Mutating a nanobody against a RES family NAD+ phosphorylase

The target was a RES family NAD+ phosphorylase from Pseudomonadota, possibly one domain of the full protein. All structures and binding outcomes here were computed, and none was checked by experiment.

Target sequence: MVRRNFLQIQGVFYRSVLATNAGAVLDPPGPQSAGRYHRHGQPALYMSPLPEWSISAVSGYMREDGLARVLIPISVTDAWVLDQRNEELSLRMGINPQTSNGSWREAIRSGLVPGSWVNADRARASGADGMIDCSRNIPNGWHLCLFRWNEPETPQVKVCGDPINVSLS

Starting nanobody sequence: QVQLVESGGGLVQAGGTLKLSCAASGSISIILEMAWYRQAPGKQRELVASITVAGIIKYADSVKGRFTISKDNAENTLYLRMNSLKPEDTAVYYCKALIVRGLTLGGYWGQGTQVTVSS

Backbone model:
């Protein structure tokens, strides 16, 4: 396994979810779920390095459904990820970070494949444990998306604190 | 606490121009979106224009081509440049911001500034 093209990630991260989903916070998405970096049936785990960045990431969903969230701290150990903040390295690996920023929902609605899916497919095929997502809401902000975890030779992730209420006002 | 303070309203003749300002102050971490709303006498408050942190802009159909929303991130100030004003634009104009502060996602409103367009 060649890891010189990947960034090693470890530390405490945060994921904001509906309270009813808190017990399944580390589960892969359901088979009908899609997101920015996963097609239907693909595993993905999205998290942020800061609580406020996590809330920013789900703010659109909170506005759409009007439902509060809980913030869950997650310990991540030994993840080797493709860092889309490094444009030169990404392009050498066939990944164009700029195409990850488009609306994946609008692309699907228009019968198109999201650029972020193409990039994630390439990162998965390269053997990366995940990708760094450049934030669209926070200058120089970023998020972590893992493609695999808690299996042999994959990153170890675990809940490392109690759920914390995220208020709407 | 977050405060939003509007200014720049006033009386103007039809066809004229005004520029509204909204200064945001207080403990501000992330401003996700700012918007101008207006409320004419006897009517419900309506969206005029909005701008997201990513720079996505929306306008009400009634103001497209005449109004321009912008922001100054260094000063946390939202602007609305209103050209070709009509009597129908007469309203109290309100600033709204969607803000993440700590573990709270909330909407904040200003007190409003009166715009009156005479025929």
């Amino acid at each position: 396994m060649v890891r010189r093209n990947f960034l090693q990630i470890q530390g405490v991260f945060y994921r904001s979810v509906l309270a009813t989903n808190a017990g399944a916070v580390l589960d892969p998405p359901g088979p009908q779920s899609a997101g920015r970096y996963h097609r239907h049936g693909q595993p993905a785990l999205y998290m942020s390095p800061l609580p406020e960045w996590s809330i920013s990431a789900v703010s659109g969903y909170m506005r759409e459904d009007g439902l509060a969230r809980v913030l869950i701290p997650i310990s991540v150990t030994d993840a080797w990820v493709l860092d889309q903040r490094n444009e030169e390295l990404s392009l050498r690996m066939g990944i164009n970070p700029q195409t990850s920023n488009g609306s994946w929902r609008e692309a699907i609605r228009s019968g198109l494949v999201p650029g972020s899916w193409v990039n994630a497919d390439r990162a998965r095929a390269s053997g990366a444990d995940g990708m760094i997502d450049c934030s669209r809401n926070i200058p120089n902000g970023w998020h972590l998306c893992l493609f695999r975890w808690n299996e042999p030779e994959t990153p170890q992730v675990k809940v490392c604190g109690d759920p914390i209420n995220v208020s709407l006002s | 606490q977050v405060q939003l303070v509007e200014s720049g309203g006033g009386l103007v003749q039809a066809g004229g121009t005004l520029k509204l300002s909204c200064a945001a102050s207080g403990s501000i971490s992330i401003i996700l979106e700012m918007a101008w709303y207006r409320q004419a006498p006897g009517k419900q408050r309506e969206l005029v224009a909005s701008i997201t942190v990513a720079g996505i802009i929306k306008y009400a159909d009634s103001v497209k081509g005449r109004f321009t929303i912008s922001k100054d991130n260094a000063e946390n100030t939202l602007y609305l440049r209103m050209n070709s004003l009509k009597p129908e634009d007469t309203a109290v104009y309100y600033c709204k911001a969607l803000i993440v502060r700590g573990l709270t996602l909330g909407g904040y409103w200003g007190q409003g500034t009166q715009v009156t367009v005479s025929s």

Residues are numbered sequentially along each chain, without an antibody numbering scheme.

The starting nanobody sat against a target helix running from P51 to R63, a nearby strand and two loops. In CDR1, S29 and I30 lay against target E52, I30 also reached I138, L32 rested on S56, and E33 formed a salt bridge with R63. In CDR2, V53 met target N137. CDR3 placed L98 against target R63, V100 against E52 and I55, T104 against S167, and L105 against S59, M62 and L168. The backbone of binder L103, L105 and G107 hydrogen-bonded to the target backbone at S167 and S169.

Each design was made from, and compared with, the best one so far, called the template.

1. L98->F was predicted to improve binding. Both the old and the new CDR3 side chain lay against target R63, so the partner was unchanged. An aromatic ring offers an arginine a broad, flat face and can attract its positive charge, which may explain the gain. This design became the template.

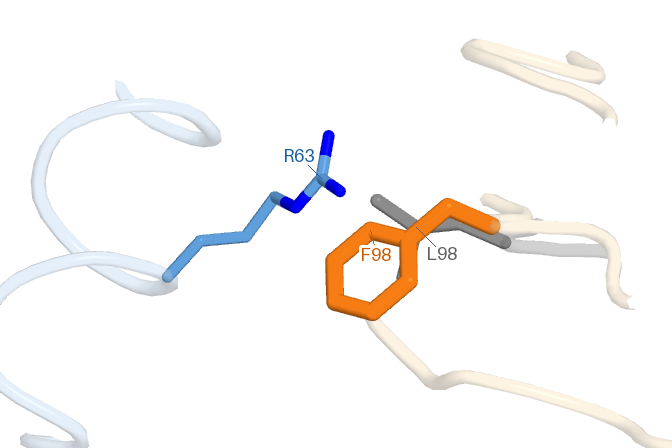
L98->F is shown beside target R63, with the old side chain in gray, the new one in orange and the target in blue. Here and below, any dashes link polar atoms that lie close in one sampled model; a bond that most other predictions lack is treated as absent in the text.

2. With G107->D, the modelled interaction got stronger. This CDR3 position gave up its backbone hydrogen bond to target S169, and the aspartate only grazed R63 and S169, while binder F98 gained contact with target S59. A negative charge near R63 or better seating of the ring could have helped, although the contacts did not settle the cause. D107 was carried forward.

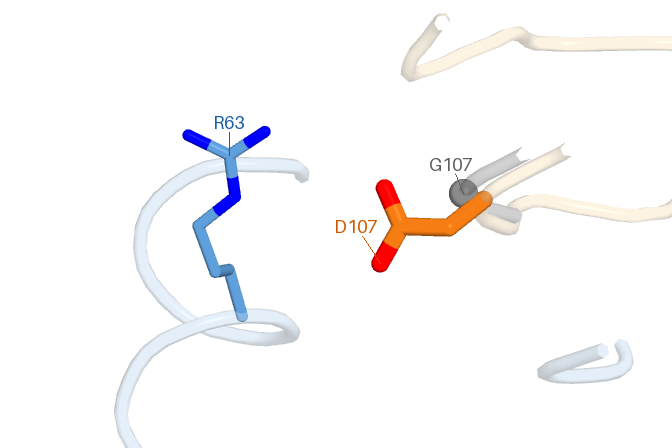
G107->D is shown with target R63.

3. V53->L/G102->N/G106->S was expected to be a much weaker binder. In CDR2, L53 only brushed target N137, where valine had packed. In CDR3, N102 lost the glycine's faint contact with target E52 and I55, while S106 gained a hydrogen bond to S169. Binder F98 shifted from target S59 to L168. Glycine permits backbone shapes that other residues resist, so replacing two may have strained CDR3, but no single mutation could be blamed. The template was kept.

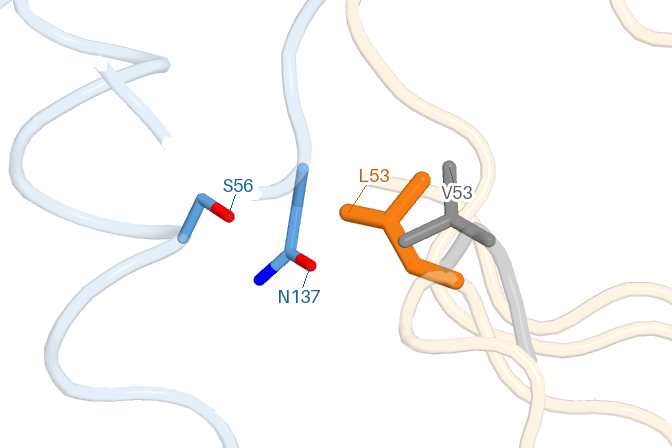
The V53->L mutation is shown with target S56 and N137.

4. V53->L/V100->I/L103->F was predicted to boost binding. L53 now lay against target I138 and P139 instead of N137, and I100 covered I55 and S56 instead of E52 and I55. F103 kept the backbone hydrogen bond to target S167 and added packing against L71 and I164. Larger nonpolar side chains had thus found largely nonpolar partners, a plausible source of the gain, though their shares could not be separated.

Elsewhere, binder S29 left target E52, binder T104 moved from S167 to S169, and binder K96 came near the like charge of R63. In this model binder D107 also formed a salt bridge with R63. All three mutations entered the template.

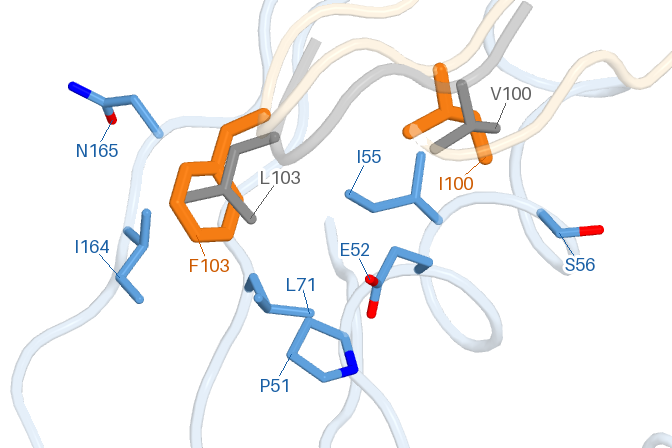
L103->F and V100->I are shown among target residues including I55, S56, L71 and I164.

5. I30->M left predicted binding about the same. The CDR1 methionine still rested on target E52 but lost the isoleucine's contact with I138, suggesting that this contact was dispensable when another nonpolar side chain held the position. The template retained I30.

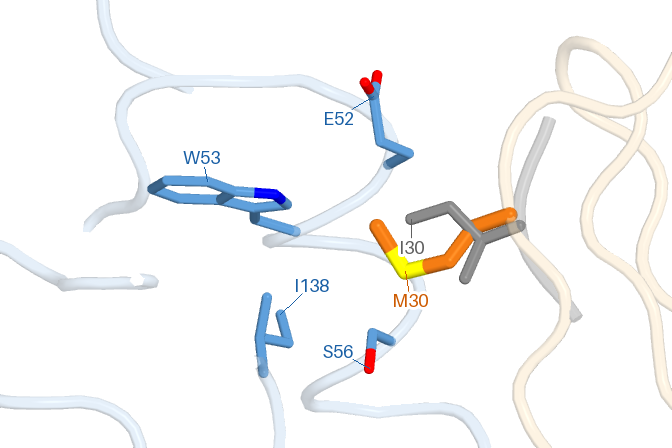
I30->M is shown with target E52, W53, S56 and I138.

6. The predicted effect of F103->L/L105->V/D107->N was negative. L103 still touched target I164 but no longer reached L71. V105 kept M62 and gained I55, but lost S59 and L168. Neutral N107 gave up the salt bridge to target R63. The backbone hydrogen bonds from positions 103 and 105 survived, so the loss probably lay in the side chains, with reduced nonpolar packing one candidate. None of these mutations was kept.

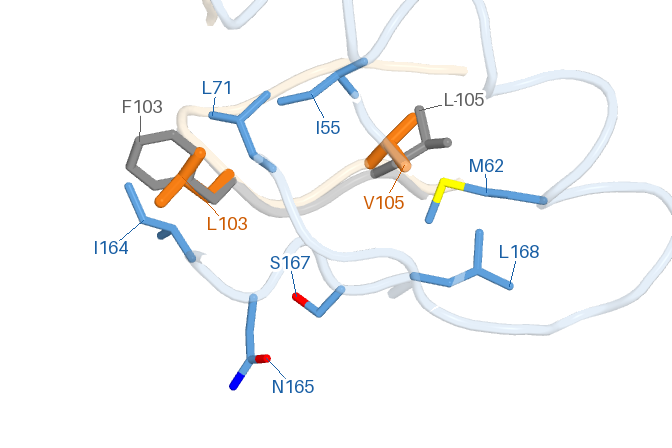
L105->V and F103->L are shown with target residues including I55, M62, L71, I164 and L168.

7. L32->S/A54->Q/F98->Q was predicted to impair binding severely. Binder L32 had lightly touched target S56, S59 and I138, whereas serine brushed only S59. Q98 remained against target R63 but lost S59. In CDR2, Q54 packed against target N137, which alanine had merely skimmed, and binder I30 and L53 both lost I138, with L53 also leaving P139. New contacts from binder G102 to target E52 and from F103 to P51 evidently did not compensate. Trading nonpolar side chains for polar ones may have loosened the fit along the helix and loop, and the design was discarded.

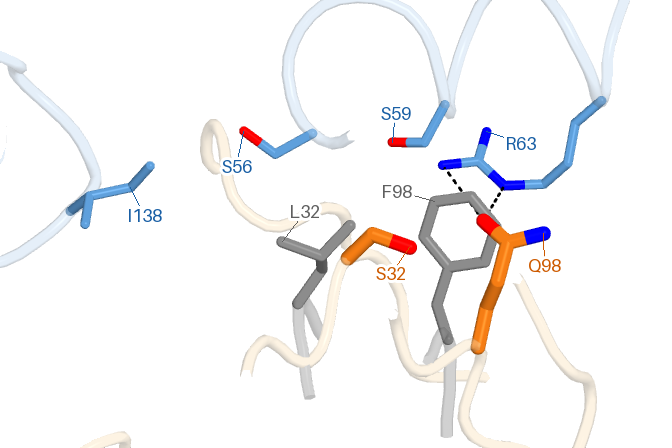
F98->Q and L32->S are shown with target S56, S59, R63 and I138.

8. G106->S alone was predicted to diminish binding. The serine hydrogen-bonded to target S169, which glycine had scarcely touched. However, binder I30 lost target I138, L53 lost P139, and F98 again moved from S59 to L168, while L105 picked up I55. The new bond seemed to come at the price of a shifted fit across all three CDRs. This mutation may therefore have contributed to the decline in design 3. G106 stayed.

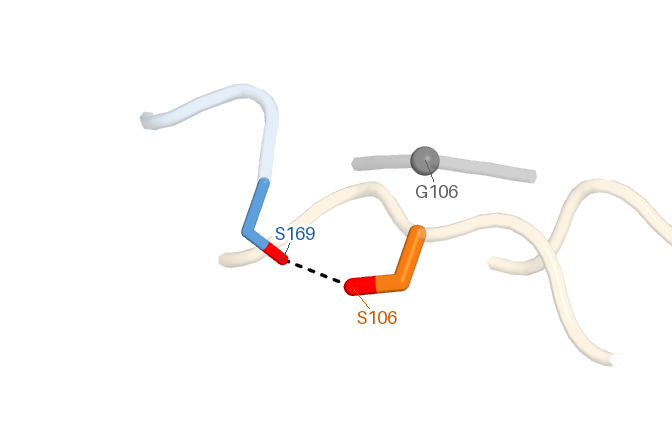
G106->S is shown with target S169.

9. With F98->Y/I100->H/Y108->S, the modelled interaction got far weaker. In the template, F98 had covered target S59 and R63, I100 had covered I55 and S56, and Y108 had grazed S169. The mutant could not be placed reliably on the target, so its contacts offered no explanation. Added polarity at two packed CDR3 positions was one possible cause. The template stood.

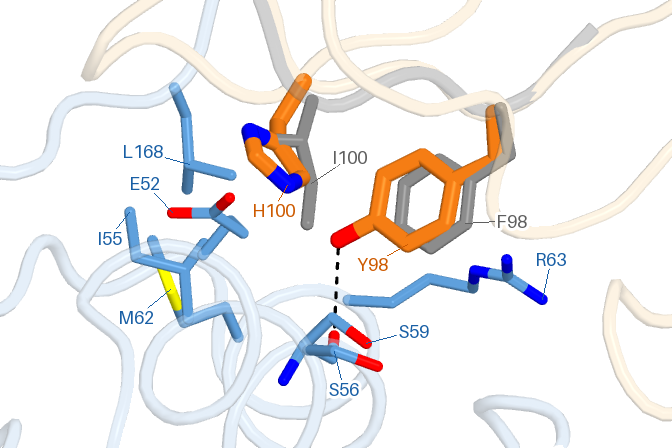
F98->Y and I100->H are shown with target residues including I55, S56, S59 and R63.

10. D107->S had essentially no predicted effect. The salt bridge to target R63 disappeared, and serine made only glancing contact with S169. Binder T104 lost S169, but binder K96 was also no longer close to R63, so relief of that repulsion may have offset the losses. The charge at 107 appeared optional in this template, making its removal a less likely explanation for design 6. D107 was retained.

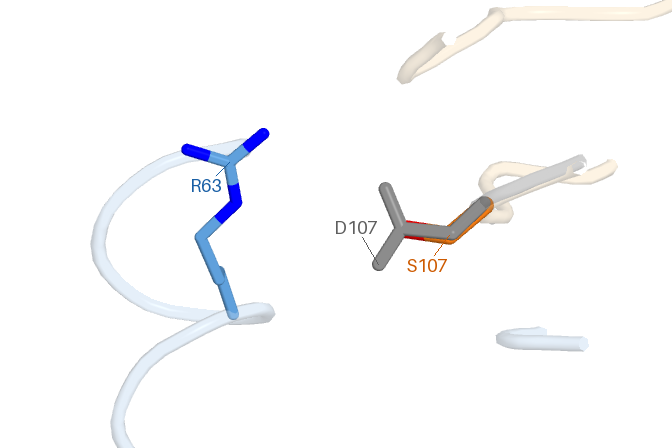
D107->S is shown with target R63.

11. I99->L was expected to bind about as well as the template. Although it lay in CDR3 between two interface residues, neither side chain made lasting contact with the target, which fitted the neutral result. I99 remained.

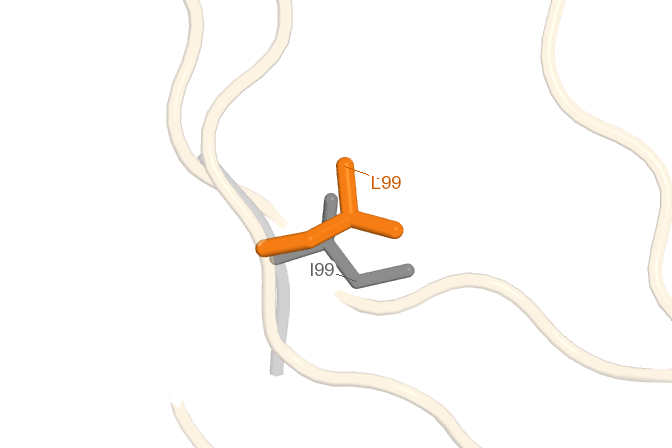
I99->L is shown with no target residue near enough to be drawn.

12. L105->I made no appreciable difference to predicted binding. Isoleucine kept the backbone hydrogen bonds to target S167 and S169 and the packing against S59 and M62, while exchanging L168 for I55. Unlike the valine of design 6, it matched leucine in size, and one nonpolar partner apparently substituted for another. The template kept L105.

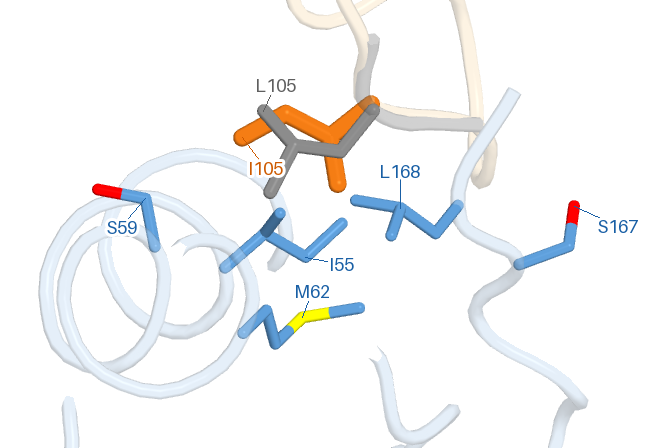
L105->I is shown with target I55, S59, M62, S167 and L168.

13. After F103->Y, the modelled interaction was about as strong as before. Tyrosine lay against the same target residues, L71 and I164, and preserved the backbone bond to S167. Its hydroxyl seemed to be tolerated without adding anything, and it was not adopted.

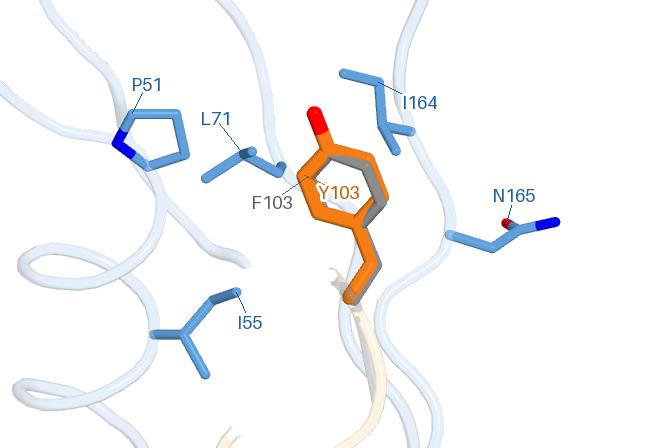
F103->Y is shown with target residues including L71, I164 and N165.

14. The predicted effect of F103->W was neutral. The larger ring system retained target L71, I164 and the S167 backbone bond, and also reached P51 and I55. The contacts did not reveal why this wider coverage brought no gain. F103 stayed in the template.

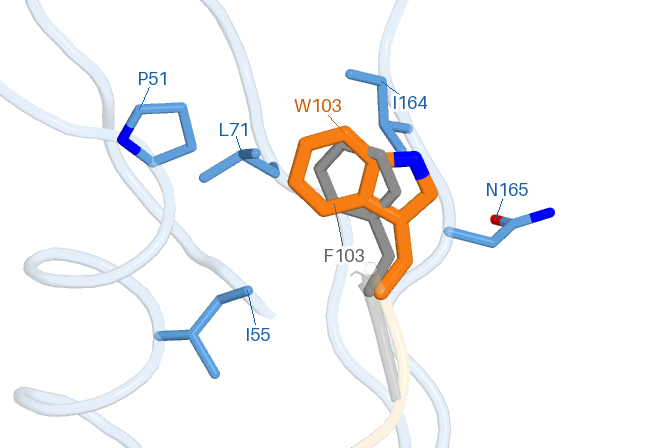
F103->W is shown with target residues including P51, I55, L71 and I164.

15. L32->V was expected to be a weaker binder. Leucine had only light contact with target S56, S59 and I138, and valine kept just the touch on S59. As with serine in design 7, binder I30 lost target I138 and binder L53 slid from P139 toward N137. Here F98 also gained target L168. The longer leucine probably helped seat its neighbors, so even a lightly touching residue could matter. The mutation was dropped.

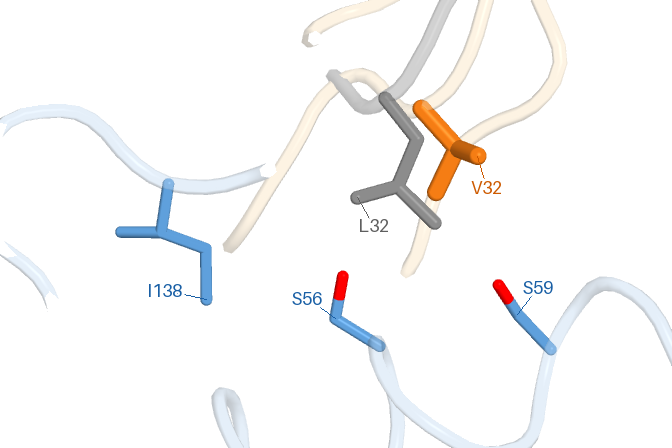
L32->V is shown with target S56, S59 and I138.

The best design overall was design 4, which carried V53->L/L98->F/V100->I/L103->F/G107->D. It was predicted to bind far better than the starting nanobody, and its interface was modelled with confidence.

Final sequence: QVQLVESGGGLVQAGGTLKLSCAASGSISIILEMAWYRQAPGKQRELVASITLAGIIKYADSVKGRFTISKDNAENTLYLRMNSLKPEDTAVYYCKAFIIRGFTLGDYWGQGTQVTVSS

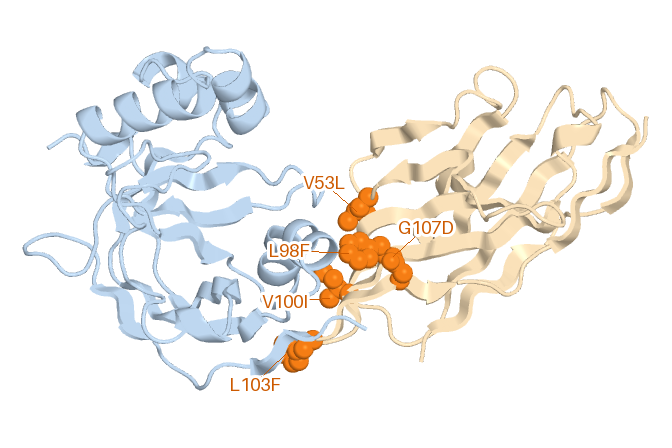
The final complex is shown with the target in pale blue, the binder in pale orange and the side chains that differ from the start as orange spheres.

Against this target, the predictions favored a largely nonpolar CDR3 whose backbone at 103 and 105 hydrogen-bonded to target S167 and S169. They favored phenylalanine at binder position 98 against target R63, and accepted any of the three aromatics tried at 103 against L71 and I164, and leucine or isoleucine at 105 against S59 and M62. I100 on the target helix and L53 on I138 and P139 belonged to the best combination, though neither was tested alone. Binder E33 paired with target R63 in both the first and final models but was never varied. Position 107 did better with aspartate than glycine yet accepted serine, while 30 and 99 tolerated the nonpolar swaps tried.

The predictions argued against shortening binder L32 or replacing G106 with serine, even for a new hydrogen bond. Less directly, since the mutations came in groups, they also disfavored more polar residues at 98 and 100 and smaller side chains at 103 and 105.